# A minibinder for TonB from Niabella

The target was the energy transducer TonB from Niabella.

Target sequence: MSKKTPLCTSIFLLMSLLYYTNLTAQVSKADTTIFKADSTIYEKVDQKAAYRGSWLNHVQRNLNMRIPVNNGAPYGRYTVVIGFVINTDGSLTDFSKLTDMGYGMEEETIRVIKKSGRWIPALLNEKAVRSYRKQSLTFLINRM

Starting binder: MDIEIVIVPFEDDNGDLSFVLSIRSKDPKARRKFRKLAVKMFKRVKKKFKEKKKDDDDDDDDDDEFFEDEENFNELIKELWKKLFKEFKREEKE

Computed backbone of the complex, before any changes:
Amino acid sequence: MSKKTPLCTSIFLLMSLLYYTNLTAQVSKADTTIFKADSTIYEKVDQKAAYRGSWLNHVQRNLNMRIPVNNGAPYGRYTVVIGFVINTDGSLTDFSKLTDMGYGMEEETIRVIKKSGRWIPALLNEKAVRSYRKQSLTFLINRM
Amino acid sequence: MDIEIVIVPFEDDNGDLSFVLSIRSKDPKARRKFRKLAVKMFKRVKKKFKEKKKDDDDDDDDDDEFFEDEENFNELIKELWKKLFKEFKREEKE
């Protein structure tokens, strides 16, 4: 490897120095304040994120179970799966519909999860980390 | 008869099977009867679900096997449906 190729090496060193000085200044301030978070999203953690209250009571209180019926869903079994991220401050982001059962069920499930507020974040090596969570609901609809 | 039933079973914070139930009917007596039957059957399904988890002692990392748990869950729910439907038809004849 040529350590001193002509012009290209000098230009890269100058560009790296400019990026390094800007990055170093931000990193120094972040290190001093310790609130710059790791953006990595973890699936395996030491302690999983947790809802602060009773998930049963939250779903029972907030889920509009009539959404699929009101949207004309035939009787049957529908399993909805929603993915989302719990951030280090407990906020919820990055919602995705992992299923497409339709009839408003995915949207209603997302709404209920969003209404739960902030969660206790996951821990990895005794530090709060961003974690990925899947939540499923199964709607069983019958008419008699 | 016009009874609409929606059941949403799910795994609660303790890993136990829980249920949310919605019944709509113009006949409030039929609604109360079915709710009582549903609660009774949910208790039986919860017990079976807990027994299945206890028998599954393997160190099984389910993150990659989500659908296997879903199949076992679906079988329990299918049994719940079958029993509720049968019991409701018996009560209707009264």
């Amino acid at each position: 490897m040529s350590k001193k190729t002509p012009l290209c090496t000098s230009i890269f060193l100058l560009m790296s120095l400019l990026y390094y000085t800007n990055l170093t200044a931000q990193v120094s301030k972040a290190d001093t304040t310790i609130f710059k978070a790791d953006s990595t999203i973890y699936e395996k953690v030491d302690q999983k994120a947790a809802y602060r209250g009773s998930w049963l009571n939250h779903v029972q209180r907030n889920l509009n179970m009539r959404i699929p019926v009101n949207n004309g869903a035939p009787y049957g079994r529908y399993t909805v799966v929603i993915g989302f991220v719990i951030n280090t401050d407990g906020s919820l982001t990055d919602f995705s519909k992992l299923t497409d059962m339709g009839y408003g069920m995915e949207e209603e499930t997302i709404r209920v999860i969003k209404k739960s507020g902030r969660w206790i974040p996951a821990l990895l090596n005794e530090k709060a980390v961003r974690s990925y969570r899947k939540q499923s609901l199964t709607f069983l609809i019958n008419r008699m | 008869m016009d009874i609409e039933i929606v059941i949403v079973p799910f795994e609660d914070d303790n890993g136990d099977l829980s249920f949310v139930l919605s019944i709509r009917s113009k006949d409030p007596k039929a609604r109360r009867k079915f709710r009582k039957l549903a609660v009774k059957m949910f208790k039986r399904v919860k017990k079976k679900f807990k027994e299945k988890k206890k028998d599954d002692d393997d160190d099984d990392d389910d993150d990659d096997e989500f659908f296997e748990d879903e199949e076992n869950f679906n079988e329990l729910i299918k049994e719940l449906w079958k029993k509720l439907f049968k019991e409701f038809k018996r009560e209707e004849k009264e």

Every structure and every verdict on binding here was computed, and none was measured in an experiment.

## The first strand

The first mutant combined D2R and V8A, and by the model it was far less likely to bind than the starting design. Val8, in the binder's first strand, had rested against the target's Leu63, Met65, Leu137 and Phe139, while Asp2, in a loop, only grazed target Met144. The mutant could not be placed reliably. Alanine probably left that hydrophobic patch underfilled, although the arginine may have contributed.

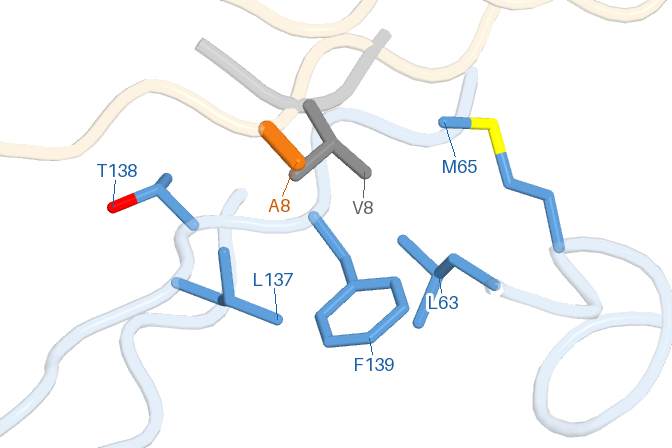
V8A near target Leu63, Met65, Leu137 and Phe139, with the old side chain gray, the new one orange and target residues blue. These views use one predicted model apiece and draw its polar contacts as dashes; the text follows the consensus of the predictions, so the two can differ.

V8E, on its own, also made predicted binding far less likely, and no trustworthy pose emerged. Burying a carboxylate among nonpolar side chains is costly, which suggested that binder position 8 needed something greasy. The starting sequence remained the working design.

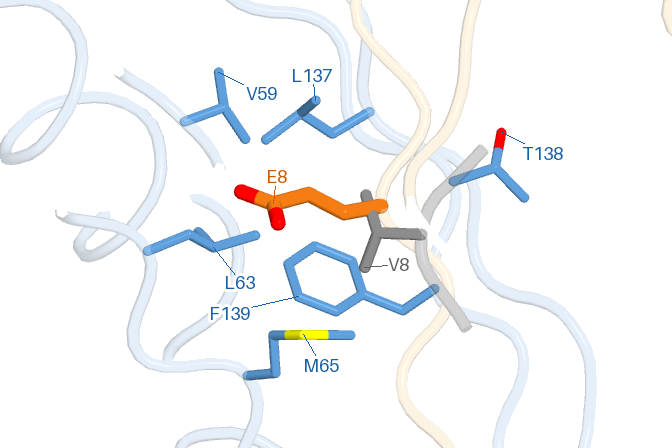
V8E laid onto the earlier pose, among target Val59, Leu63, Met65, Leu137 and Phe139.

With E4T and K78W together, the model judged binding less likely. The binder's Glu4 had formed a salt bridge with target Arg66 and lain against Val69 and Arg143. Lys78, on the binder's second helix, had only brushed target Arg77. Losing the charge pair was a plausible cause, but the pose was uncertain and neither swap was tested alone.

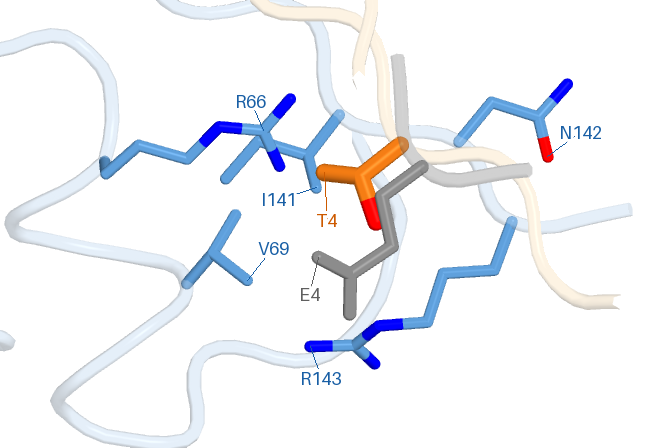
E4T laid onto the earlier pose, near target Arg66, Val69 and Arg143.

Pairing F10P with D13I left the modelled chance of binding about the same. The binder's Phe10 had touched target Trp55, Leu56, Val59 and Leu137, and its loop residue Asp13 had skimmed Gly53 and Trp55. Neither replacement kept a steady contact. Instead the strand slid: binder Met1 took over the backbone hydrogen bond to target Met144 from Ile3, and Ile3 took over the bond to Asn142 from Ile5. That alternative pairing may have compensated, but the swaps were not kept.

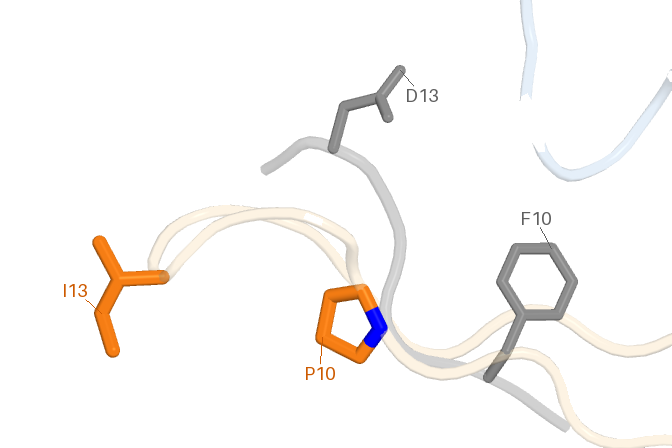
F10P and D13I, with the old binder laid onto the new pose and no target residue close enough to draw.

## Both strands and the target's helices

The mutant carrying E4R and L21E was less likely to bind, by the model, and its placement was unreliable. Arginine at binder position 4 would face target Arg66 with a like charge. But Leu21, on the binder's second strand, had hardly reached target Met65, and a glutamate there could have disturbed the binder's own fold. The blame could not be divided.

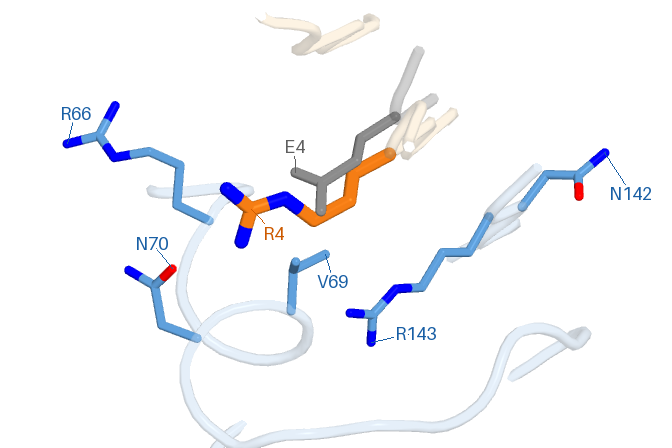
E4R near target Arg66, Val69 and Arg143.

S18P sharply lowered the predicted likelihood of binding. Ser18, also on the binder's second strand, had sat against target Leu56, and with proline the model found no convincing arrangement. Proline lacks a backbone NH and restricts the chain's angles, so distortion of the strand seemed a likelier cause than the loss of one small side chain.

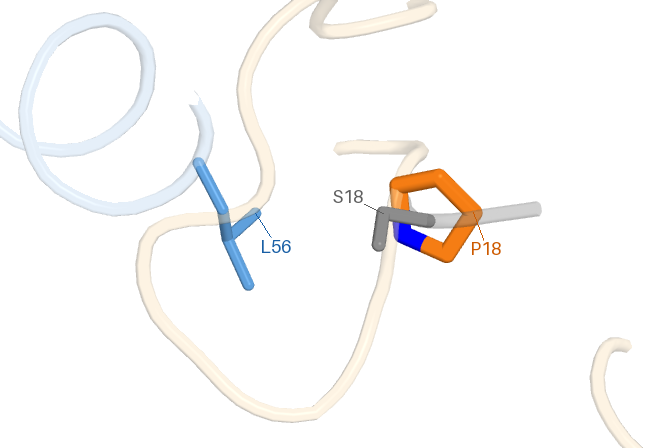
S18P laid onto the earlier pose, beside target Leu56.

V6I made the binder more likely to bind, by the model, and became the working design. Valine in this first-strand position had touched target Met65 and Ile141; isoleucine kept both and reached Arg66 too. Binder Pro9 gained a backbone hydrogen bond to target Thr138, while binder Ser22 lost its bond to Arg66. The extra carbon probably filled the space better while preserving the branched shape that strands favor.

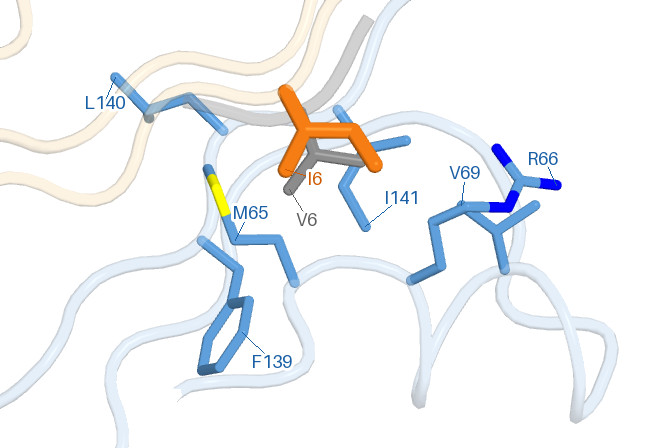
V6I among target Met65, Arg66, Val69 and Ile141.

## The binder's second helix

W81Y made little difference to predicted binding. Trp81, on the binder's second helix, had covered target Leu140, Ile141 and Asn142, whereas tyrosine touched only Leu140. The smaller ring apparently sufficed, but the working design kept tryptophan.

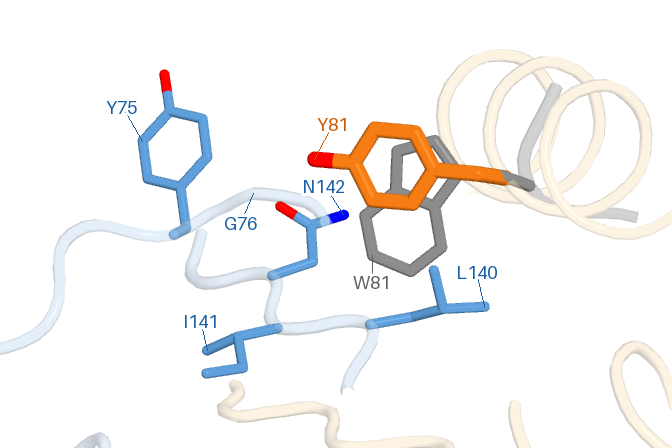
W81Y beside target Leu140, Ile141 and Asn142.

After I77D, the model rated binding about as likely as before. Aspartate touched target Leu140 just as isoleucine had. The binder's Glu70 gained a salt bridge and its Asn74 a hydrogen bond, both with target Arg77, and binder Ile6 reached Val69, but Pro9 lost its backbone bond to target Thr138. These changes may have offset one another, and the swap was set aside.

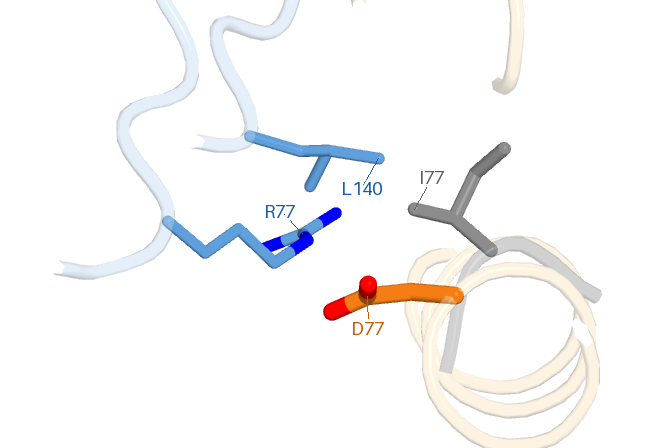
I77D near target Arg77 and Leu140.

S18H and E70Q together raised the modelled likelihood of binding, and both entered the working design. The binder's His18 lay against target Leu56, as serine had. On the helix, Glu70 had lacked a steady partner, but Gln70 hydrogen-bonded to target Ser136, and binder Phe66 now met target Lys134. A neutral amide may have suited that surface, or histidine may have fitted Leu56 better; no mutant separated the two.

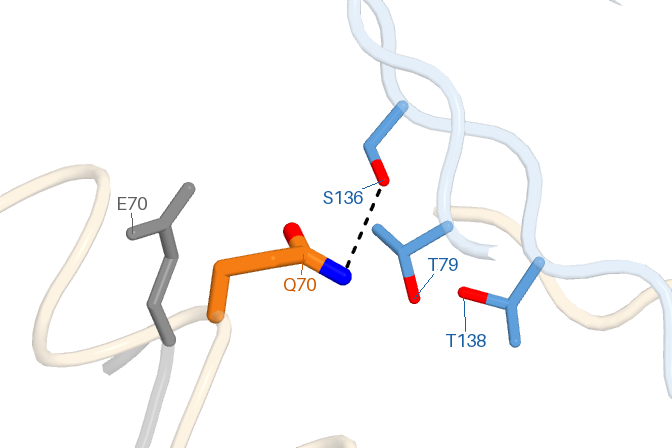
E70Q near target Thr79, Ser136 and Thr138.

## The loop between the strands

Next came D13F, which the model found more likely to bind. The binder's Asp13 had by then been hydrogen-bonding to the backbone of target Tyr51. Phenylalanine instead settled among the target's Trp55, Phe84, Trp119, Arg133 and Gln135, and its backbone bonded to Arg133. A flat, nonpolar ring suits such aromatic neighbors, and this apparently outweighed a lost salt bridge between binder Glu4 and target Arg143. Phe13 was carried forward.

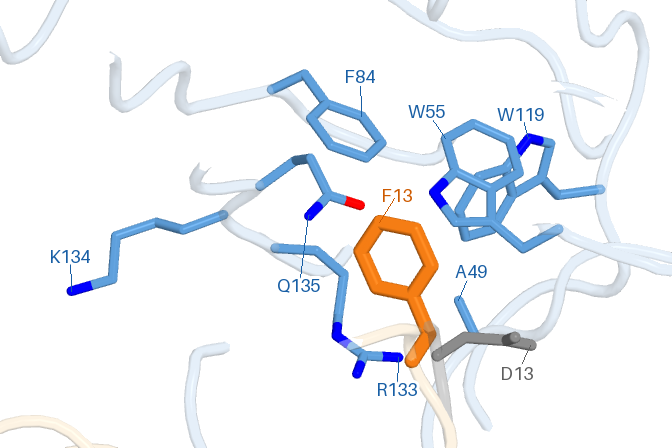
D13F among target Trp55, Phe84, Trp119, Arg133 and Gln135.

## Along the target's C-terminal strand

Combining E4D with W81Y left predicted binding essentially unchanged. The binder's Asp4 kept the salt bridge to target Arg66, and its Tyr81 kept tryptophan's contacts with Leu140 and Asn142, adding a hydrogen bond to the latter. Binder Ser22 regained its bond to target Arg66, while Asp2 lost a salt bridge to target Arg143. Neither swap was adopted.

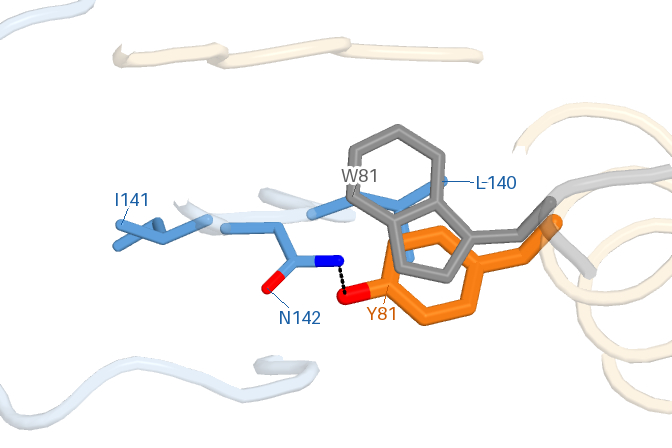
W81Y near target Leu140, Ile141 and Asn142.

E4D alone was no more or less likely to bind, by the model. The shorter acid still paired with target Arg66. Alongside the earlier threonine and arginine mutants, this suggested that charge mattered more than length at binder position 4, though those mutants had each carried a second swap. Glu4 stayed.

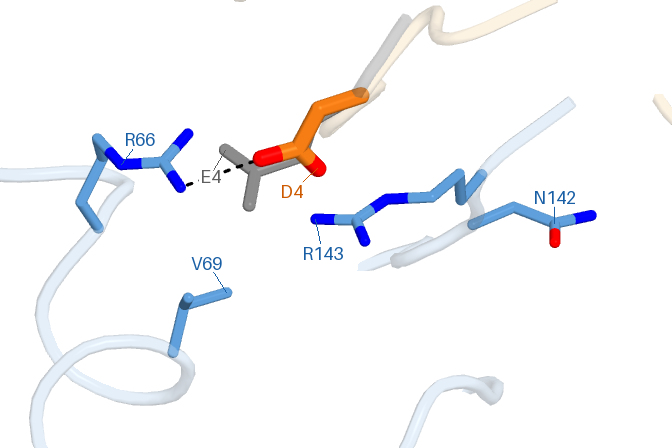
E4D near target Arg66, Val69 and Arg143.

D2N with I3V scarcely moved the prediction. The binder's Asn2 gave up aspartate's salt bridge to target Arg143 and only grazed Met144. Its Val3 lost isoleucine's side-chain contact with Met144 but held the backbone hydrogen bond. Both lost contacts seemed dispensable, and the working design stood.

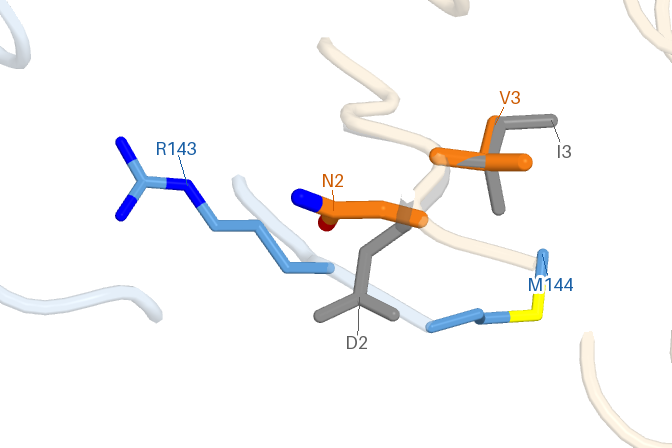
D2N and I3V beside target Arg143 and Met144.

For E11L, the modelled odds of binding stayed level. This first-strand binder residue bonded to target Gln135 through its backbone, which leucine did as well as glutamate. That probably explained the indifference, and the swap was dropped.

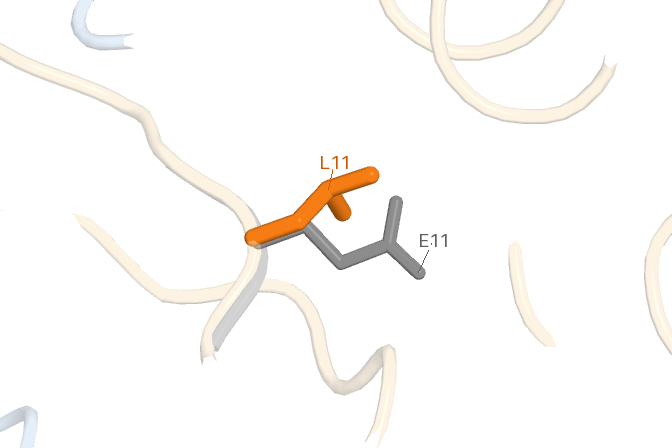
E11L, with no target residue close enough to draw.

By itself, I3V was about as likely to bind as the working design, by the model, and was not retained. Again the backbone bond to target Met144 survived without the side-chain contact, suggesting that binder position 3 served mainly to pair the strands.

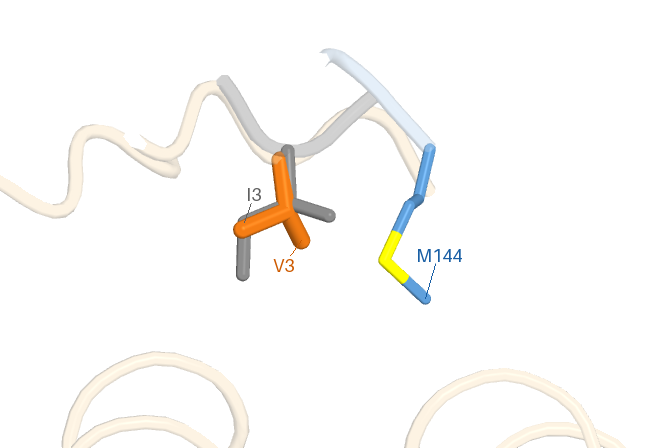
I3V beside target Met144.

W81Y, tried singly on the updated working design, again left predicted binding much as it was. Tyrosine kept target Leu140 but let go of Asn142, so the hydrogen bond seen alongside E4D was not a dependable feature. The binder retained Trp81.

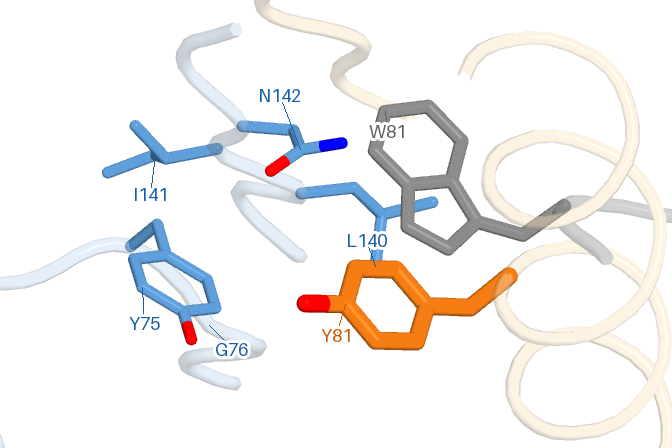
W81Y near target Leu140, Ile141 and Asn142.

## The loop and the aromatic cluster

F13Y produced no clear change in the computed likelihood of binding. The binder's Tyr13 stayed against target Trp55, Trp119 and Arg133 and hydrogen-bonded to Gln135 and the backbone of Lys134. It lost contact with Phe84 and the backbone bond to Arg133, and binder Glu11 lost its bond to target Gln135. The trade looked roughly even, and phenylalanine remained.

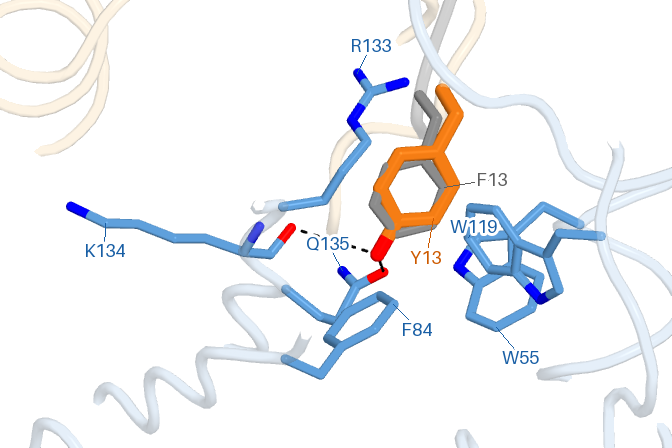
F13Y among target Trp55, Phe84, Trp119, Arg133, Lys134 and Gln135.

## What this target wants

The best design carried V6I, D13F, S18H and E70Q. By the model, it was far more likely to bind than the start, and its interface was predicted with confidence.

Final binder: MDIEIIIVPFEDFNGDLHFVLSIRSKDPKARRKFRKLAVKMFKRVKKKFKEKKKDDDDDDDDDDEFFEDQENFNELIKELWKKLFKEFKREEKE

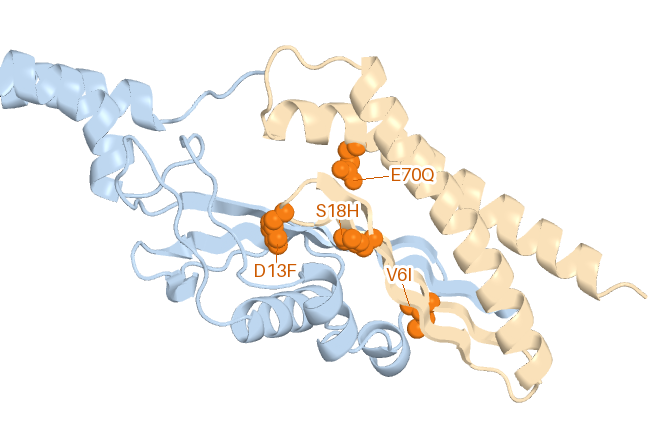
The whole final complex, with the target pale blue, the binder pale orange and side chains that differ from the start as orange spheres.

The predictions favored a binder strand running along the target's C-terminal strand, with backbone bonds from binder positions 3, 5, 7, 9 and 11. Between them, they favored branched hydrophobic side chains: isoleucine at 6 against target Met65 and Ile141, and valine at 8 against Leu63, Met65, Leu137 and Phe139. Either acid served at binder position 4, opposite target Arg66. Binder Phe10 covered target Trp55 and Leu56, although a shifted pose managed without it.

In the binder's loop, the predictions favored an aromatic ring at 13, phenylalanine or tyrosine, against target Trp55 and Trp119. His18 and Gln70 were supported only as a pair, and the Gln70 hydrogen bond was not among the final contacts. Binder positions 2, 3, 11, 77 and 81 tolerated the swaps that preserved a pose.

The predictions argued most clearly against glutamate at binder position 8 and proline at 18. More tentatively, since those swaps came in pairs, they argued against shrinking Val8 or giving up the acid at 4.